A minibinder against a BLUF domain from Rhodothermales

A proline in a surface loop is the most distinctive residue of this site on a BLUF domain-containing protein from Rhodothermales. Its ring offers a rigid, nonpolar surface amid backbone groups available for hydrogen bonding. All structures and binding effects described here come from computation, not measurement.

Target sequence: MDDLYALVYVSEAVSPFTEAELDTLLEVSRAYNRRLGVTGFLAYEDPVAEERPGTFVQRIEGPRDAVRDVFEQRILPATRHVNVEVKMEGAIRQRTFGDWTMAFQRRAADDPEGFDHLVDRLGPPPA

Starting binder: SNYPYENDPNLLPGDDPEIAAKVRQIYAQLKAAGVSFDEIIEIIKRLHQRGLITPDANFTVEELRALL

This is the structural model for those sequences.
Amino acid sequence: MDDLYALVYVSEAVSPFTEAELDTLLEVSRAYNRRLGVTGFLAYEDPVAEERPGTFVQRIEGPRDAVRDVFEQRILPATRHVNVEVKMEGAIRQRTFGDWTMAFQRRAADDPEGFDHLVDRLGPPPA
Amino acid sequence: SNYPYENDPNLLPGDDPEIAAKVRQIYAQLKAAGVSFDEIIEIIKRLHQRGLITPDANFTVEELRALL
């Protein structure tokens, strides 16, 4: 039986990501995720001038060892972001983003829905 | 696009490969010592915040746990 797992984290970009840098991040992530059977969703919120850094939220899904490998080998060691915080992880019964090796959304810094609401929708907070 | 090399799928544009490798080493060290996943994440976060991750950094597990 397949043991599906999910992990949601947030992080802060050390410096703003350009469109070209985000395109490259997605290209590499999608290739890696495809080989490991990982699917997911990534959002980047643009920084607010010198008030707030750009931020990431990401959900990754797949076999537990694959999800943990992506996190341990790619996400956590990457030096373009810091303050990585895991918001949820655990077994899941089915994928939320199973049709996407990595769905992506770039969000304006003034998006009225807010990044916090996105984090809540991507996974419940730990008990 | 201009990737540094295809033999390291964990590198992204602008990443520092020596620092990334050090983070992987610290993670593996803590995991082998039985430190929990959540504690390892917090330790690495605090190391970054303090600027303590350099290519030649070496820590004992005790020193790393002290960051919690």

The proline is the target's Pro77, and the binder's first helix lies against it. The binder's N-terminal loop runs from the target's helix at Thr24 to Thr79 and Arg80, while its second helix covers Phe71, Leu76 and the strand bearing Val86. The binder has 68 residues, so any higher number belongs to the target. It serves as the current lead until a variant surpasses it.

The first step combines L12A, R24Q and D38E. Predicted engagement of the target wanes sharply, and no reliable pose emerges. Binder Leu12 had rested on the target's Leu25 and Val28, while binder Arg24 had touched Pro77 and hydrogen-bonded to the Gln73 backbone. Shortening either could matter, as could lengthening Asp38 near the like-charged Glu89.

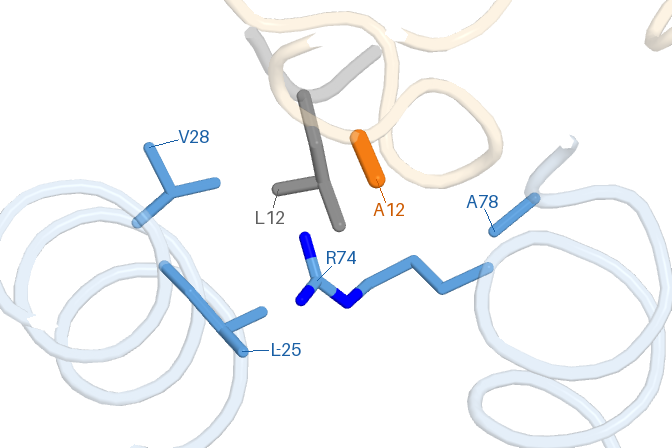
L12A overlaid on the earlier pose near target Leu25 and Val28, with the old side chain gray, the new one orange and target residues blue. Only one of the repeated predictions is pictured each time, with dashes for its possible hydrogen bonds; the text goes by what most predictions agree on, which may be fewer bonds.

With G14Q, D15Y and I19H in place, the binder is predicted to fall far below the current lead, with no dependable placement. Binder Asp15 had hydrogen-bonded to Thr79 and to the backbone of Thr79 and Arg80; Ile19 had packed on Thr79, and Gly14 only grazed that loop. Bulkier residues may crowd it, though their effects cannot be separated.

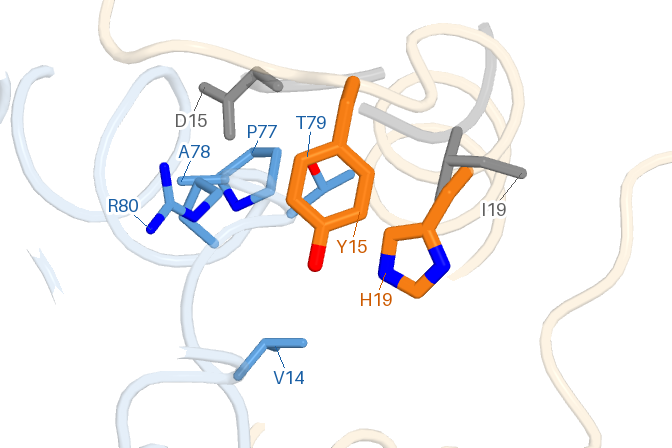
D15Y and I19H beside target Ala78, Thr79 and Arg80.

Predicted binding with P9Y holds about level. Binder Pro9 lay against the target's Tyr32 and made a backbone hydrogen bond to Arg74; the tyrosine meets Gln73 instead, and the pose shifts. The exchange appears roughly even, and the proline is kept.

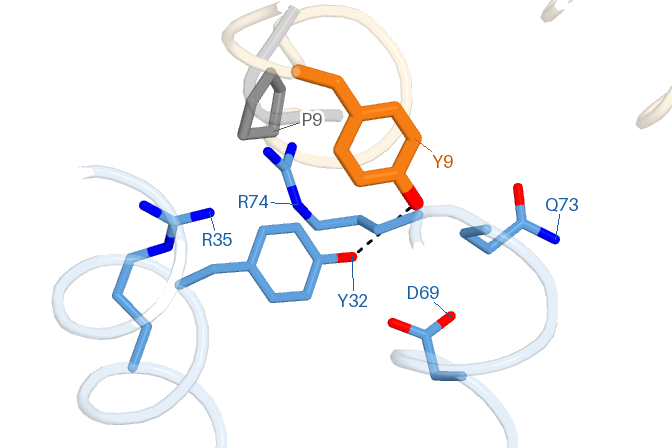
P9Y near target Tyr32, Gln73 and Arg74.

Computed affinity following L12M, D15P and Y27F turns out much lower, and the pose is uncertain. Proline at binder position 15 has no side-chain group for hydrogen bonding, and phenylalanine lacks the hydroxyl that Tyr27 offered Glu72. These polar losses are plausible causes, but the methionine cannot be cleared.

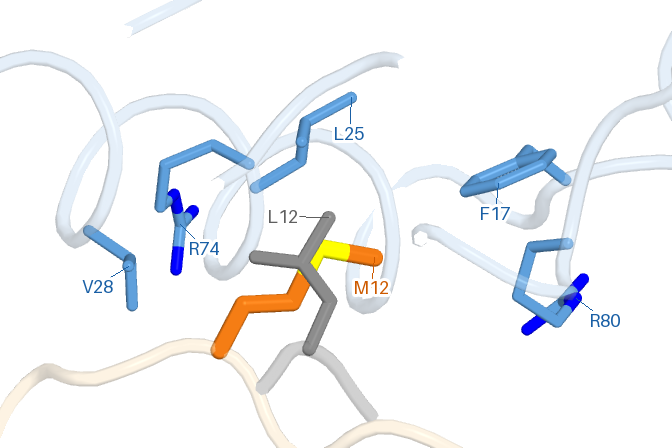
L12M among target Phe17, Leu25 and Val28.

If V23A is engineered into the binder, the target is expected to find it a far looser partner, with no settled pose. Binder Val23 packed on Pro77. Since the substitution stands alone, it suggests that a methyl group is too small to hold this contact or to support the helix around it.

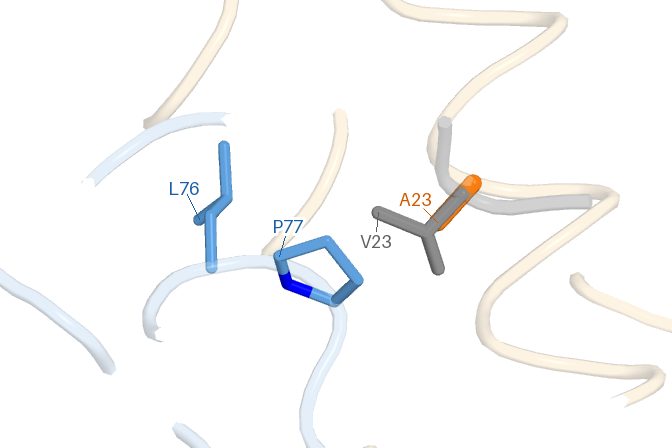
V23A overlaid on the earlier pose by target Leu76 and Pro77.

For D15S with R24Y, the predicted verdict is much worse binding, without a trustworthy pose. Serine is shorter than binder Asp15 and uncharged, and tyrosine is ill shaped to reproduce the bond from binder Arg24 to the Gln73 backbone. Either loss could be responsible.

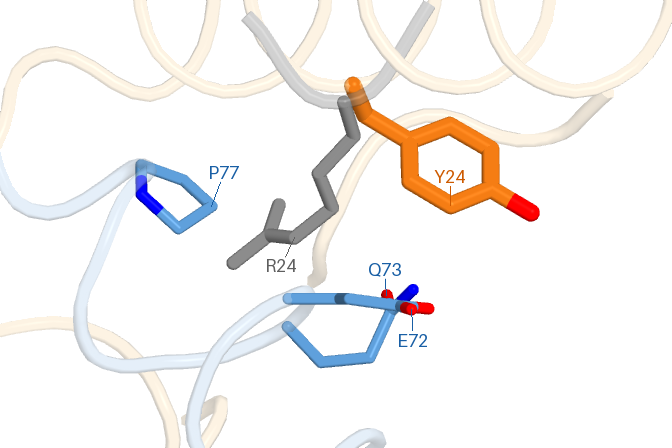
R24Y overlaid on the earlier pose near target Gln73 and Pro77.

Modelled engagement by the A20Q variant drops steeply, leaving its placement unresolved. Binder Ala20 sat directly against Pro77, one helical turn from Val23. The likely reading is that the helix approaches too closely here to admit a long, polar side chain.

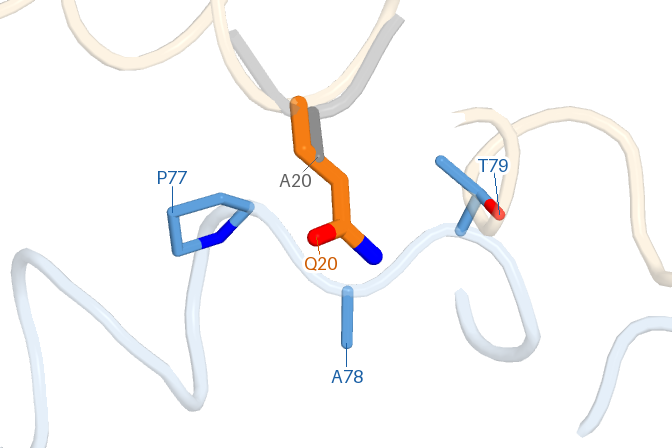
A20Q overlaid on the earlier pose beside target Pro77, Ala78 and Thr79.

Carrying D15A and K31G, the binder is predicted to underperform the current lead badly, and it finds no convincing pose. The pair removes the carboxylate facing Thr79 and the salt bridge from binder Lys31 to Glu72. Glycine may also loosen the first helix.

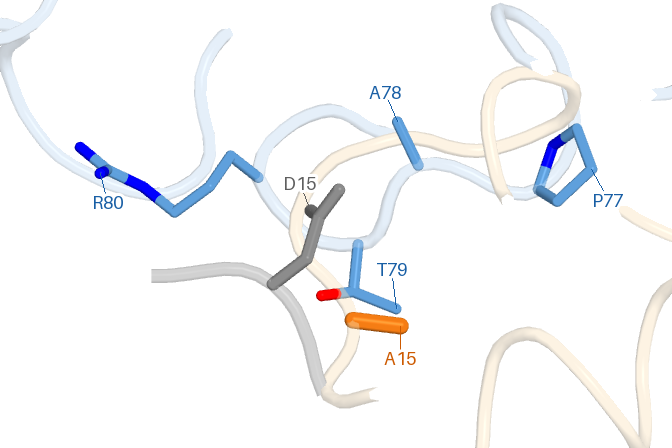
D15A overlaid on the earlier pose by target Thr79 and Arg80.

Predicted binding with P4D and D15H improves, and this variant becomes the current lead. Binder position 4 has no lasting target contact before or after. His15 keeps the packing on Ala78 and a hydrogen bond to Thr79 but gives up the backbone bonds. Binder Leu12 moves from the target's Leu25 and Val28 toward Glu21 and Arg80, and Pro9 loses its bond to Arg74. These contacts do not readily explain the gain.

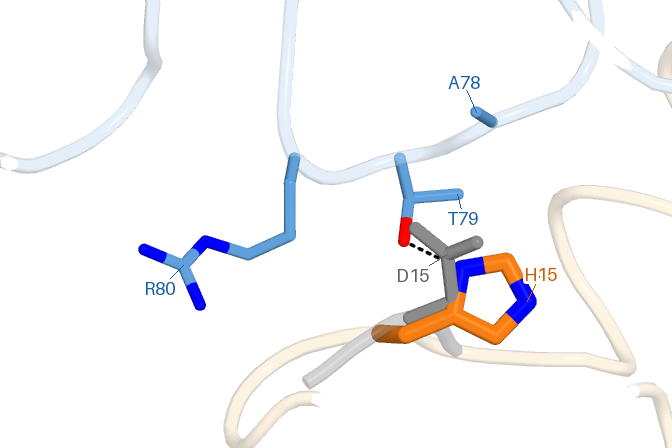
D15H beside target Ala78, Thr79 and Arg80.

After H48R, computed affinity turns out higher, and the arginine is carried forward. Binder His48 only brushed Val82, whereas Arg48 hydrogen-bonds to the His81 backbone; binder Gly14 also gains a backbone bond to Thr79. Arginine's reach and hydrogen-bond donors probably suit the carbonyls of this loop.

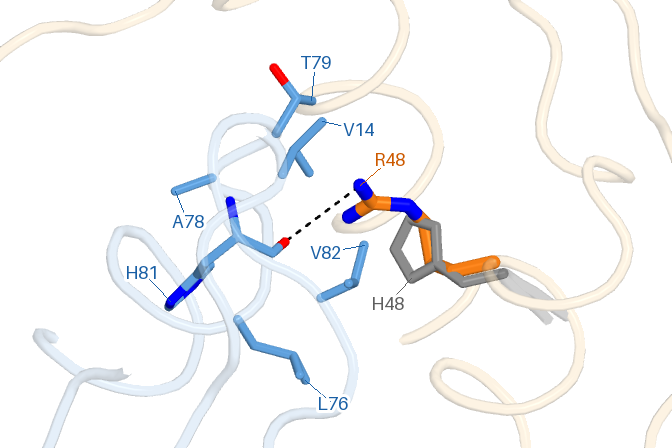
H48R near target Thr79, His81 and Val82.

Given L12W, the target is expected to find the binder a looser partner. Binder Leu12 touched the target's Phe17, Glu21, Thr24 and Arg80. Tryptophan keeps Arg80 and trades the rest for Leu25 and Ala78, while the Gly14 bond to Thr79 disappears. In this setting the large ring seems to disturb the binder's loop, and leucine stays.

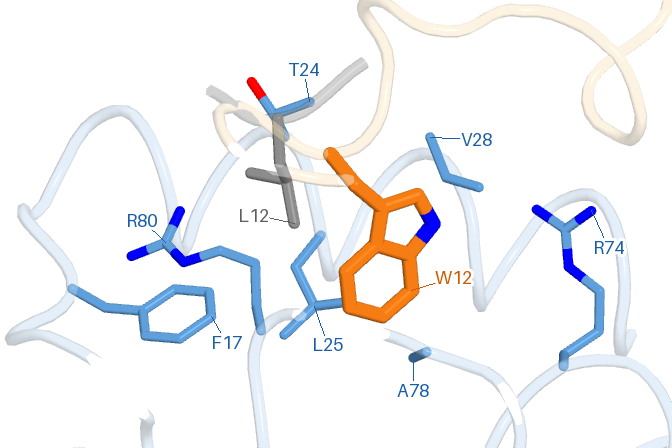
L12W among target Phe17, Leu25, Ala78 and Arg80.

The predicted verdict on L12A, I41L and N58T is a large loss of binding. Binder Leu41 keeps the isoleucine's contacts with Phe71 and Val86 and adds Leu76, Arg48 gains bonds to the target backbone, and position 58 stays off the interface. Ala12, however, no longer holds the target at all, which makes it the likeliest cause.

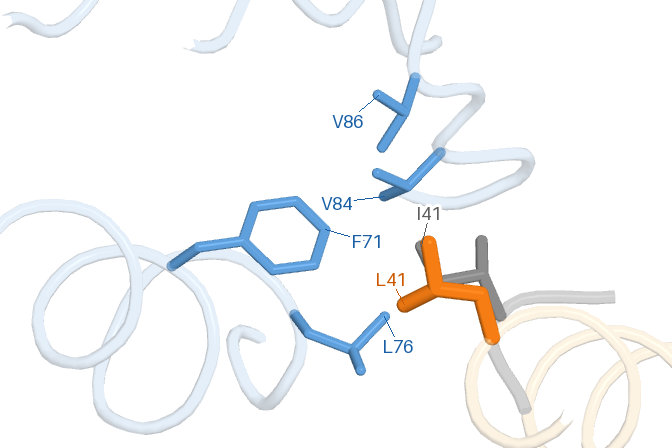
I41L against target Phe71, Leu76 and Val86.

Modelled engagement by the variant with L12W, H15D and V23T intensifies, making it the current lead. The pose shifts, and binder Trp12 now packs among the target's Phe17, Leu25, Phe56, Ala78 and His81 and hydrogen-bonds to the Arg74 backbone. The restored Asp15 regains its backbone bonds to Thr79 and Arg80, while Thr23, branched like valine, stays on Pro77. Tryptophan alone was unfavorable, so its fit appears to depend on one or both companions.

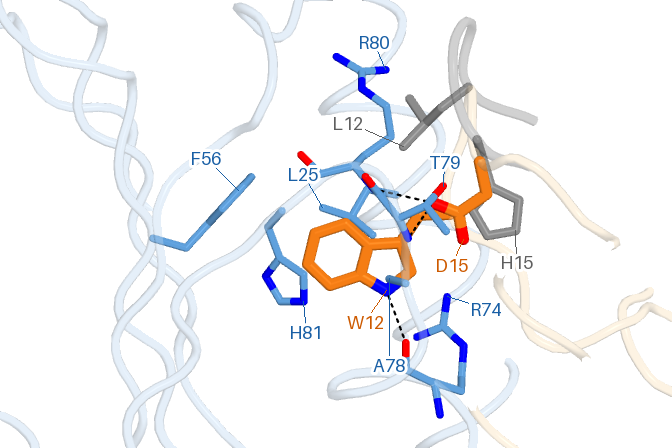
L12W and H15D near target Leu25, Phe56, Arg74 and Thr79, with the earlier binder overlaid on the new pose.

With P13Q, D15S and I19P in place, the binder is predicted to trail the current lead by a wide margin, and its pose is indeterminate. Binder Pro13 had packed on the target's Glu21, Thr24 and Leu25. Replacing it probably frees the loop, just as serine removes the carboxylate at 15 and a new proline displaces Ile19 from Thr79.

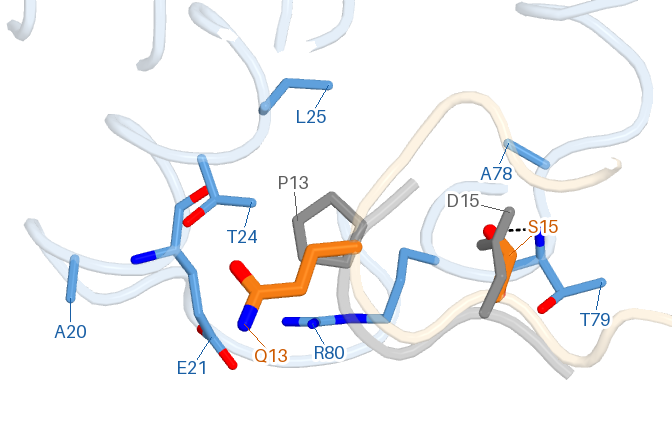
P13Q and D15S near target Thr24, Leu25, Thr79 and Arg80.

Predicted binding with S1A, K45E and Q49Y worsens greatly, with no clear pose. Binder Ser1 scarcely met the target, but Lys45 packed on Asn83 and Gln49 hydrogen-bonded to it. Reversing one charge and replacing the neighboring amide may undo that edge of the interface.

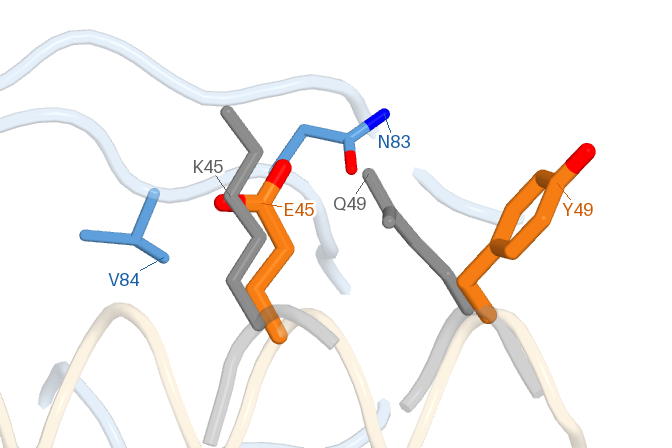
K45E and Q49Y overlaid on the earlier pose by target Asn83 and Val84.

Computed affinity following K45R is essentially unchanged. Arginine packs on Asn83 as lysine did, although binder Gln49 loses its bond there and Tyr5 leaves the target's Val28. Either long, basic side chain seems to serve, and lysine is retained.

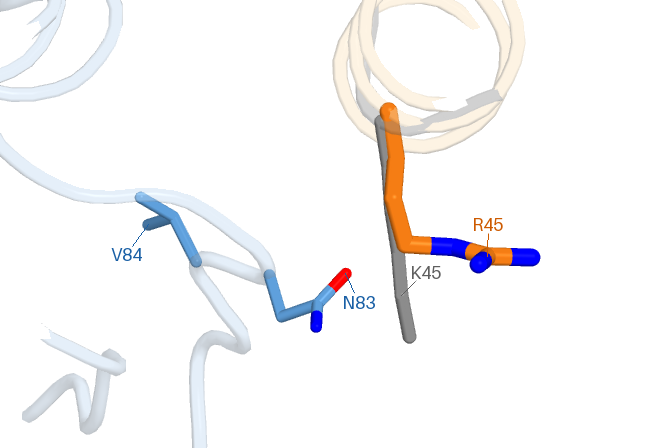
K45R beside target Asn83 and Val84.

If S1E, D16E and R48L are introduced, the target is expected to meet a much looser partner, one it cannot reliably position. In the current lead, binder Arg48 bonds to the backbone of Ala78, Thr79 and His81, which leucine cannot do. That loss is a plausible cause, though lengthening Asp16 against Thr79 may contribute.

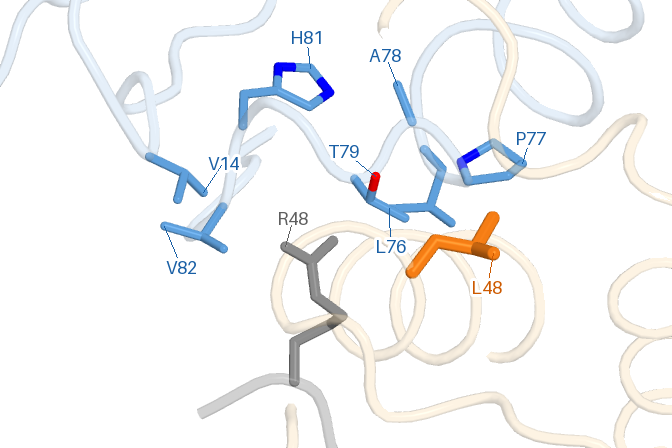
R48L overlaid on the earlier pose near target Ala78, Thr79 and His81.

For S1Q, T23A and F37Y, the computed verdict is far weaker binding, with no credible pose. Alanine at binder position 23 was already damaging alone and could suffice here. Binder Phe37 lay among the target's Leu7, Arg68, Phe71 and Glu89, but the effect of adding a hydroxyl is not isolated.

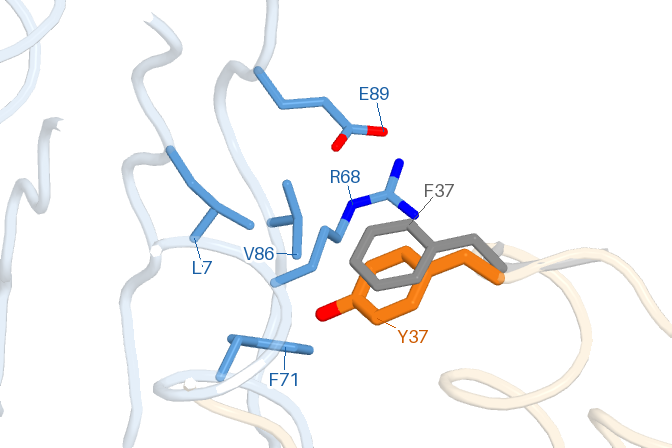
F37Y overlaid on the earlier pose among target Leu7, Arg68, Phe71 and Glu89.

The best design overall carries P4D, L12W, V23T and H48R, with position 15 back at aspartate. Its modelled interface is confident, and it is predicted to bind far better than the starting binder.

Final binder: SNYDYENDPNLWPGDDPEIAAKTRQIYAQLKAAGVSFDEIIEIIKRLRQRGLITPDANFTVEELRALL

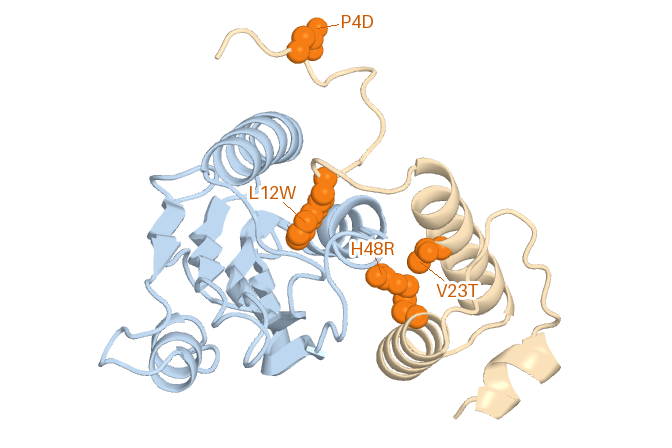
The final complex, with the target pale blue, the binder pale orange and side chains that differ from the start as orange spheres.

The predictions favor a binder that closely surrounds the target's Pro77 loop. Against the proline, they favor a small residue at binder position 20 and a branched one, valine or threonine, at 23. The loop's polar groups call for arginine at 48 and aspartate or histidine at 15. Position 12 appears to need a large hydrophobic side chain, with tryptophan favored only alongside Asp15 and Thr23.

The best design also keeps binder Pro13 on the target's helix, Arg24 on Gln73, Tyr27 and Lys31 on Glu72, and Phe37 and Ile41 on Phe71, although none was varied alone. Position 9 tolerated tyrosine, and position 45 accepts lysine or arginine. The clearest things to avoid are glutamine at 20 and alanine at 23. With less certainty, the predictions also disfavor alanine at 12 and the loss of hydrogen-bonding side chains at 15 and 48.